Substitutions in a nanobody against a tail tube protein

The starting design was a 116-residue nanobody (VHH) that lay across strands and loops of a Pseudomonadota tail tube protein, possibly a single domain of it. All structures and binding outcomes described here were predicted by computation, not measured.

Target sequence: MSSTAYDSYLDDVLAGNITKGDTYYVMLVGSGYTENKGTHTKRSDITSEVSGTGYTAGGQAIVPTFTKDTTNHRVVVTFPQVAWANSTITARKAVYYKRRGGAASADELVCVDDFGADVSTSAGTFTLNATTITINTPA

Starting nanobody: EVQLVESGGGLVQAGGSLRLSCAASGSISNILVMGWYRQAPGKQRVVVASIQDDGTIYYSNSVKGRFTISRDNAKNTVYLQMNSLKPEDTAVYYCWLAKGPDSQYWGQGTQVTVSS

Predicted starting complex, target first:
Amino acid sequence: MSSTAYDSYLDDVLAGNITKGDTYYVMLVGSGYTENKGTHTKRSDITSEVSGTGYTAGGQAIVPTFTKDTTNHRVVVTFPQVAWANSTITARKAVYYKRRGGAASADELVCVDDFGADVSTSAGTFTLNATTITINTPA
Amino acid sequence: EVQLVESGGGLVQAGGSLRLSCAASGSISNILVMGWYRQAPGKQRVVVASIQDDGTIYYSNSVKGRFTISRDNAKNTVYLQMNSLKPEDTAVYYCWLAKGPDSQYWGQGTQVTVSS
Repeated sequence: MSSTAYDSYLDDVLAGNITKGDTYYVMLVGSGYTENKGTHTKRSDITSEVSGTGYTAGGQAIVPTFTKDTTNHRVVVTFPQVAWANSTITARKAVYYKRRGGAASADELVCVDDFGADVSTSAGTFTLNATTITINTPA
Repeated sequence: EVQLVESGGGLVQAGGSLRLSCAASGSISNILVMGWYRQAPGKQRVVVASIQDDGTIYYSNSVKGRFTISRDNAKNTVYLQMNSLKPEDTAVYYCWLAKGPDSQYWGQGTQVTVSS
């Protein structure tokens, strides 16, 4: 499992397009999606979203936490564990994004989690473990 | 460990109001966020509102303008004022908090029932 922030995330934070109190969502995608951290910037760039019982297109809302770590000179952004109960789905990656409530082309991306393999449920609970990204403040 | 105790649930007619509260005790230093989730029968537990340690507030679209979250840091207590209640708000409401990446805590839940 590996987590990759999209390059646009920091640009959108600096521009004020992504803030702590925004509505964040996490969506699940299949192995057909290959992230490009440099060129993917909006939810409209995401392909192969999962479908199946227990999953609603667009995913679900999630509340991140923000830890100022002055020992390691970073901010740690954590998306907590979430689950899809009573689901029959197969997913490879999770994509975290800001949801504005309109077109997918307006929704900024944050990060993507690659599970390293397909993960499936059959009338069961799909559990997405917590995901962390760091924003370092180098000397 | 953190213990969370919810109160204030109950039965109310549509259009009415309830105020939920949740007190945190135990290892309560460095709470980053407190909030409320709800779970309707047969549905998934979903976030309703949250409040960060710096005062940043989030509301789900279904409750914006009707619910107000607040936090008393001296008492380590989070409140949810629920106005203009609808039958769709019927659920078990869970207090929730996080202290860091792997430190999430949940209350036992309090039932809110909104009759038409």

Numbering is sequential along each chain and follows no antibody scheme. The target's Val63 sat among the binder's Val47, Ser50, Tyr58 and Trp96. In CDR2, Asp54 and Thr56 met target Lys20, and Gln52 hydrogen-bonded to the backbone of target Pro64. Val33 of CDR1 rested on target Thr65, while Pro101 and Gln104 of CDR3 lay against target Thr78 and Pro80, respectively.

1. The predicted effect of Asp54Gln was that binding became much weaker. The aspartate had formed a salt bridge with target Lys20, and the variant could not be placed reliably on the target. Glutamine is polar but neutral, which suggested that the negative charge mattered.

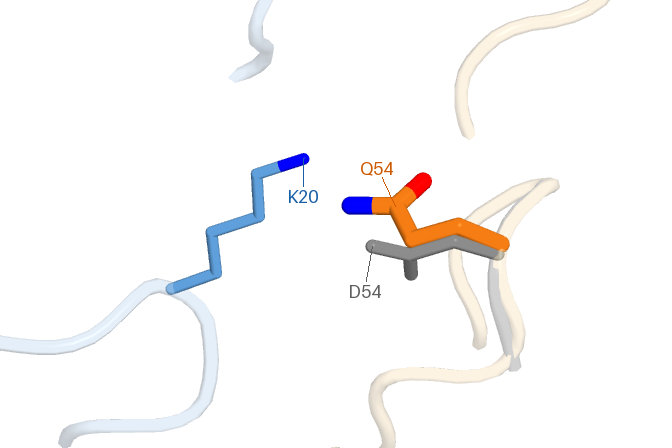
Asp54Gln overlaid on the earlier pose, with the old side chain in gray, the new one in orange and target Lys20 in blue. Only one of the repeated predictions is pictured each time, with dashes for its possible hydrogen bonds; a bond that most other predictions lack is treated as absent in the text.

2. With Asp102Asn applied, predicted binding was greatly reduced. This CDR3 aspartate had made no consistent contact with the target, yet its neutral counterpart left the nanobody without a well-defined position. The contacts did not explain the loss.

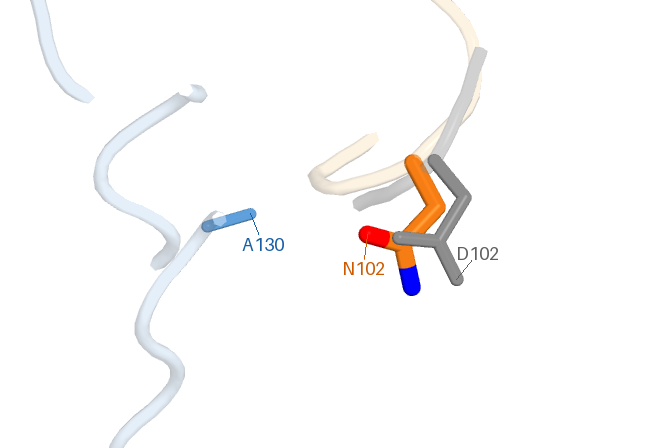
Asp102Asn overlaid on the earlier pose, with target Ala130.

3. Per the model, Tyr58Arg probably lowered affinity. The CDR2 tyrosine had lain against target Thr23 and Val63, and the variant found no dependable binding mode. A long, charged side chain may have been a poor match for those uncharged loop residues.

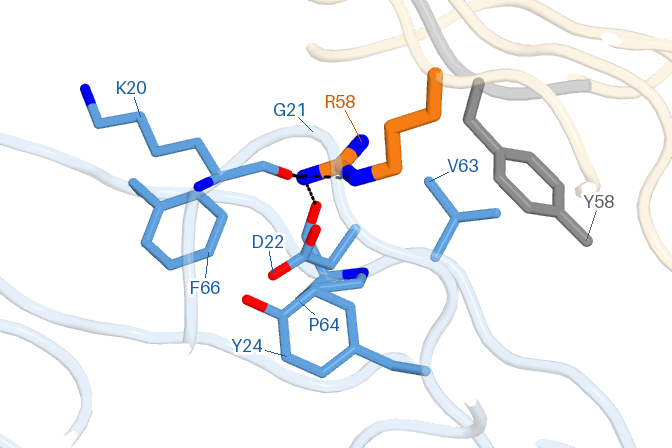
Tyr58Arg, with target residues including Lys20, Gly21, Asp22 and Val63.

4. The Ala98His variant was expected to bind less tightly than the running best, still the starting design. The CDR3 alanine had only grazed target Thr65, and with histidine the placement became uncertain. Perhaps there was too little room for an imidazole ring.

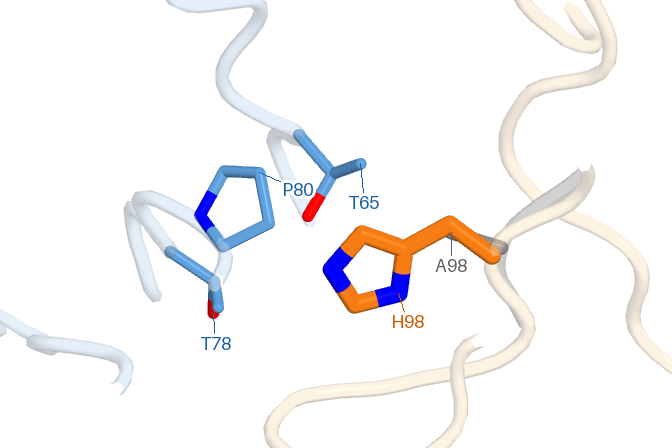
Ala98His, with target Thr65, Thr78 and Pro80.

5. Given Tyr58Gly, predicted binding rose sharply, and the variant became the running best. Glycine gave up the ring's contacts with target Thr23 and Val63 and merely brushed target Gly21. The gains came in the framework: binder Gln44 met target Gln60 and hydrogen-bonded to the backbone of target Gly59, while binder Asn61 bonded to the backbone of target Arg100. Removing the side chain presumably let this face of the nanobody settle closer.

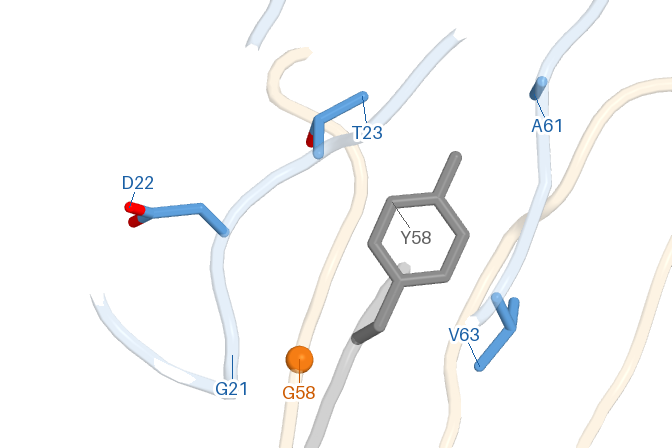
Tyr58Gly, with target Gly21, Asp22, Thr23, Ala61 and Val63.

6. In this model, Asp54Trp/Thr56Ile/Tyr59Arg appeared to leave the nanobody far worse at binding. Binder Asp54 and Thr56 had both engaged target Lys20, and binder Tyr59 had skimmed target Gly21 and Thr23. No convincing arrangement remained. Loss of the salt bridge was a plausible cause, as in round 1, but the three effects could not be separated.

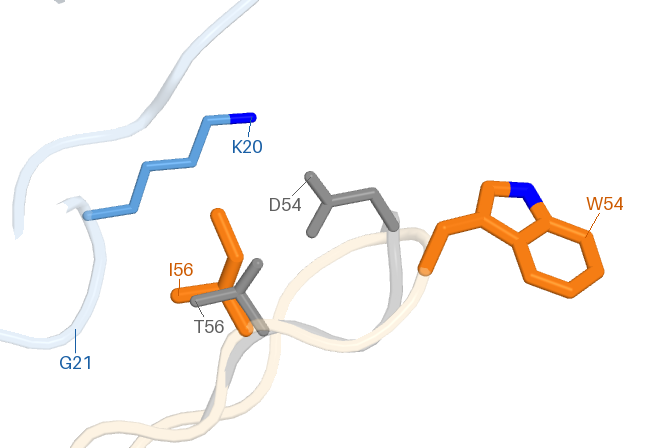
Asp54Trp and Thr56Ile overlaid on the earlier pose, with target Lys20 and Gly21.

7. The expected effect of Pro101Arg was that binding got weaker. The proline had rested on Thr78, in a target strand. The arginine lay against target Val76 instead and brought its positive charge close to target Arg74, so repulsion probably contributed.

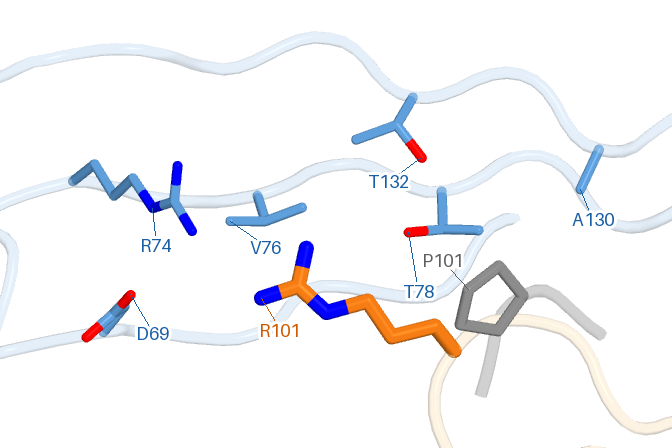
Pro101Arg, with target residues including Arg74, Val76 and Thr78.

8. With Ser50Asn/Tyr59Phe/Pro101Tyr applied, modelled binding was reduced. Binder Asn50 kept the contact with target Val63, and the backbone of binder Phe59 gained a hydrogen bond to target Thr23. The tyrosine at 101 traded target Thr78 for Thr67 and Val76, while binder Gln44 lost touch with target Gln60. The new contacts apparently did not repay what was disturbed, though no single substitution could be blamed.

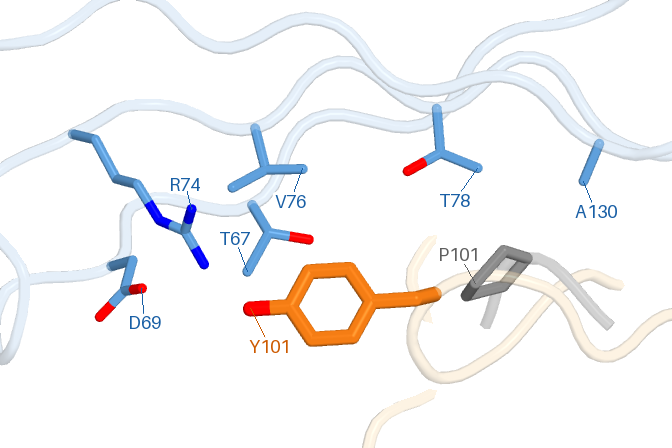
Pro101Tyr, with target residues including Thr67, Val76 and Thr78.

9. Per the model, Ser50Thr probably boosted affinity, and it was carried forward with Tyr58Gly. Both side chains contacted target Val63, but threonine's extra methyl group may have fitted that nonpolar surface more snugly. Binder Val33 now reached Val63 too, and binder Pro101 picked up target Ala130. Binder Gln44 again lost target Gln60, so that contact seemed dispensable.

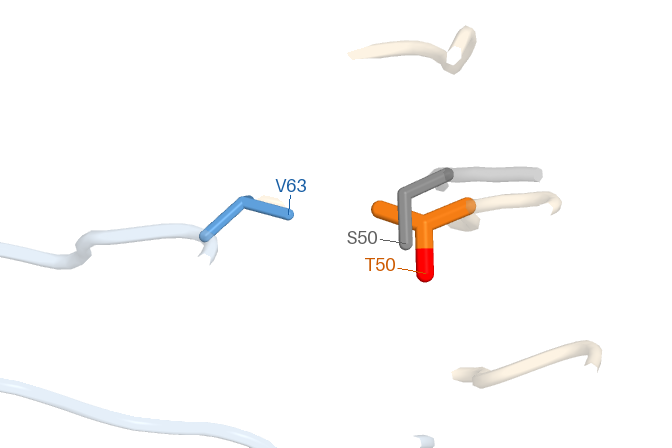
Ser50Thr, with target Val63.

10. The Gln52Met/Thr56Asp/Gln104Trp variant was expected to bind far less tightly than the running best. The two glutamines had hydrogen-bonded to the target backbone at Pro64 and Gln81 and leaned on target Phe66 and Pro80, while the threonine had touched target Lys20. The variant had no reliable placement. Losing both amides may have been costly, and an extra acid near Lys20 did not rescue the combination.

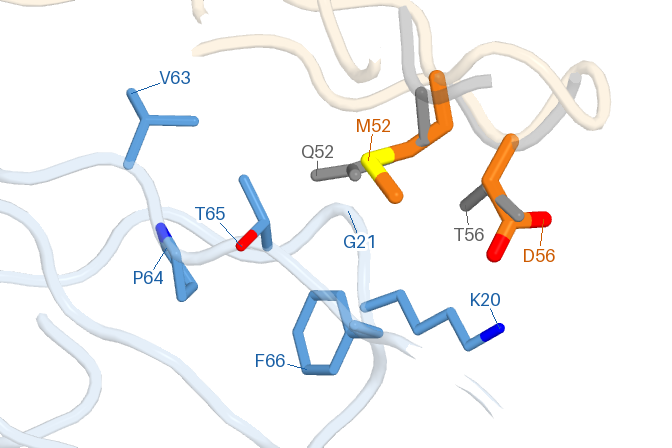
Gln52Met and Thr56Asp overlaid on the earlier pose, with target residues including Lys20, Pro64 and Phe66.

11. Given Pro101Arg, now in the design carrying Thr50, computed binding dropped steeply. Here the proline had contacted target Thr78 and Ala130 and shared a backbone-to-backbone hydrogen bond with target Gln81. With arginine, the complex was poorly defined. As in round 7, a compact, rigid residue seemed to suit this spot better than a flexible, positively charged one.

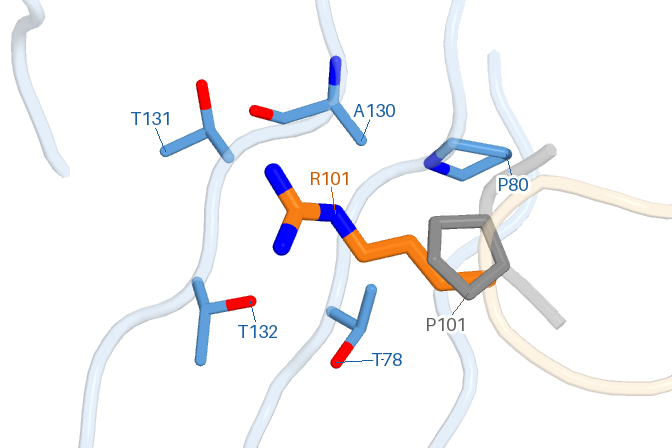
Pro101Arg overlaid on the earlier pose, with target residues including Thr78, Pro80 and Ala130.

12. In this model, Leu32Ser/Ile57Leu/Ala98Val appeared to leave the nanobody better at binding, and all three substitutions joined the running best. Binder Val98 reached target Thr65, which alanine had not steadily done, while binder Ser32 kept its contact with Thr65 and binder Leu57 still only grazed target Gly21. The CDR3 contacts shifted: Pro101 exchanged its backbone bond to target Gln81 for one to Thr65, and Asp102 gained target Pro80 and took over target Ala130 from the proline. Binder Val33 let go of Thr65. The new valine may have filled a small gap, but no variant isolated its contribution.

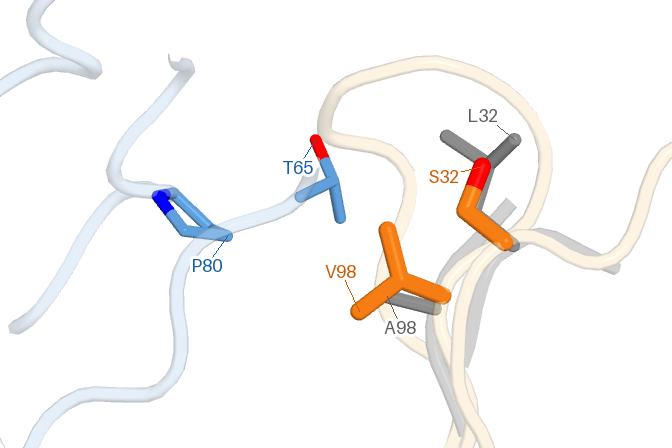
Leu32Ser and Ala98Val, with target Thr65 and Pro80.

13. The predicted effect of Asp54Leu was that binding weakened. The salt bridge to target Lys20 disappeared, and leucine made no lasting contact in its place. Since a polar and a nonpolar replacement had each fared worse on their own, the carboxylate seemed to be what counted.

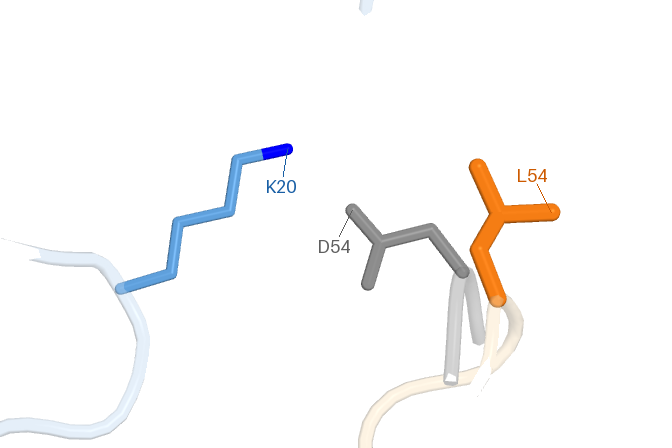
Asp54Leu, with target Lys20.

14. With Ser32Ile applied, predicted binding was greatly reduced. Isoleucine touched target Thr65 as serine had, but the neighbouring binder Val33 lost target Val63. The bulkier, beta-branched side chain may have nudged CDR1 out of position, although the contacts hardly accounted for so large a loss.

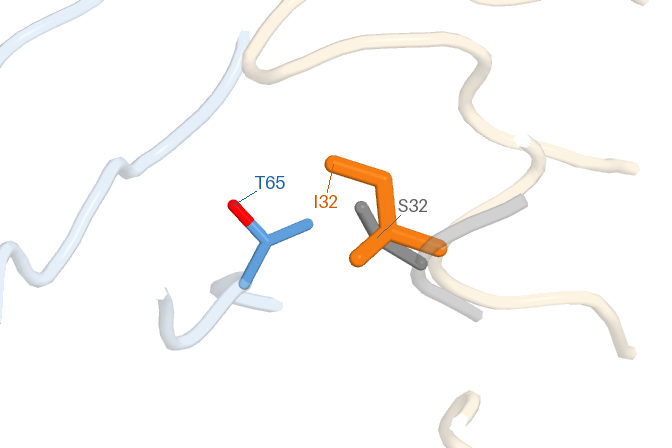
Ser32Ile, with target Thr65.

15. Per the model, Gly58Leu probably lowered affinity by a wide margin. Leucine made fuller contact with target Gly21 than glycine had, but binder Gln44 and Asn61 lost their hydrogen bonds to the target backbone at Gly59 and Arg100. These were the bonds gained in round 5, supporting the idea that a side chain here propped the framework away.

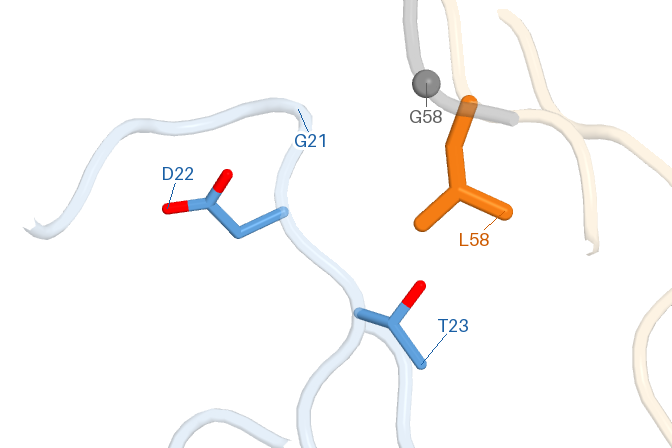
Gly58Leu, with target Gly21, Asp22 and Thr23.

16. The Thr50Phe/Gln52Phe/Gly58Asn variant was expected to bind less tightly than the running best. Binder Phe50 touched target Gly21 as well as Val63, and binder Asn58 hydrogen-bonded to target Thr23 and the Gly21 backbone. Binder Phe52 lay against target Lys20 and Phe66 but lacked the bond to target Pro64. Elsewhere, binder Val47, Asn61 and Asp102 lost target Val63, Arg100 and Ala130, respectively. Together, the larger CDR2 residues seemed to gain local contacts at the expense of the wider interface.

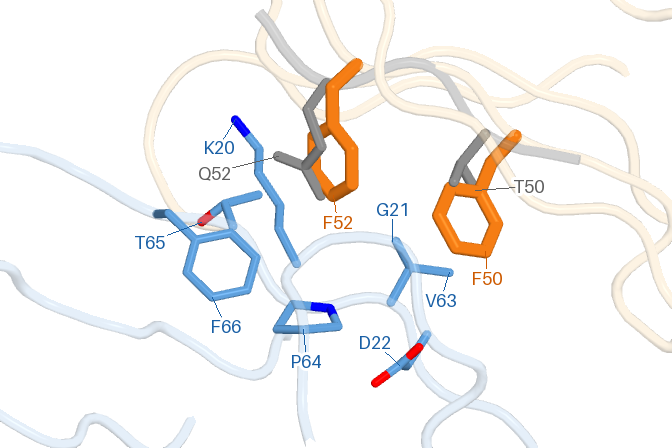
Thr50Phe and Gln52Phe, with target residues including Lys20, Gly21, Val63, Pro64 and Phe66.

The best design overall came from round 12. It carried Leu32Ser/Ser50Thr/Ile57Leu/Tyr58Gly/Ala98Val, had a confidently modelled interface and was predicted to bind far better than the starting design.

Final nanobody: EVQLVESGGGLVQAGGSLRLSCAASGSISNISVMGWYRQAPGKQRVVVATIQDDGTLGYSNSVKGRFTISRDNAKNTVYLQMNSLKPEDTAVYYCWLVKGPDSQYWGQGTQVTVSS

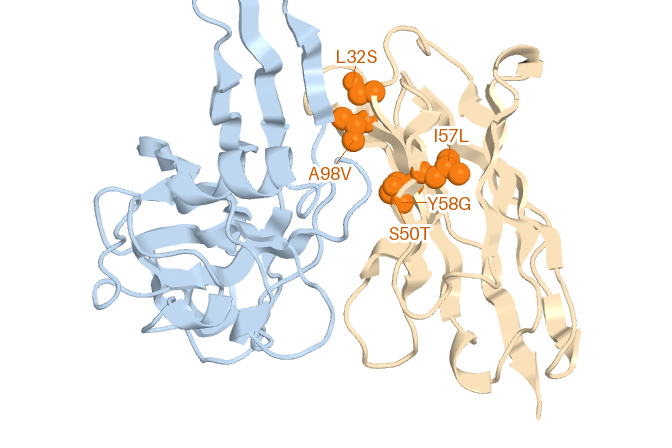
The whole final complex, with the target in pale blue, the binder in pale orange and the side chains that differ from the start as orange spheres.

For this target, the predictions favored a close fit around its Val63 and Thr65. Binder Val33, Val47, Thr50 and Trp96 supplied nonpolar surface for the former, and the compact Ser32 and Val98 met the latter. Around this core, they favored an acid at binder position 54, with Thr56 beside it, for target Lys20, and amides at binder positions 44, 52, 61 and 104 for hydrogen bonds to the target backbone. Glycine was the preferred residue among those tried at binder position 58, and CDR3 did best keeping Pro101 and Asp102 against the patch formed by target Thr78, Pro80 and Ala130. On the binder, the predictions argued against removing the charge at 54 or 102, placing arginine at 101, histidine at 98 or isoleucine at 32, and adding bulk in CDR2 that cost the framework its hydrogen bonds.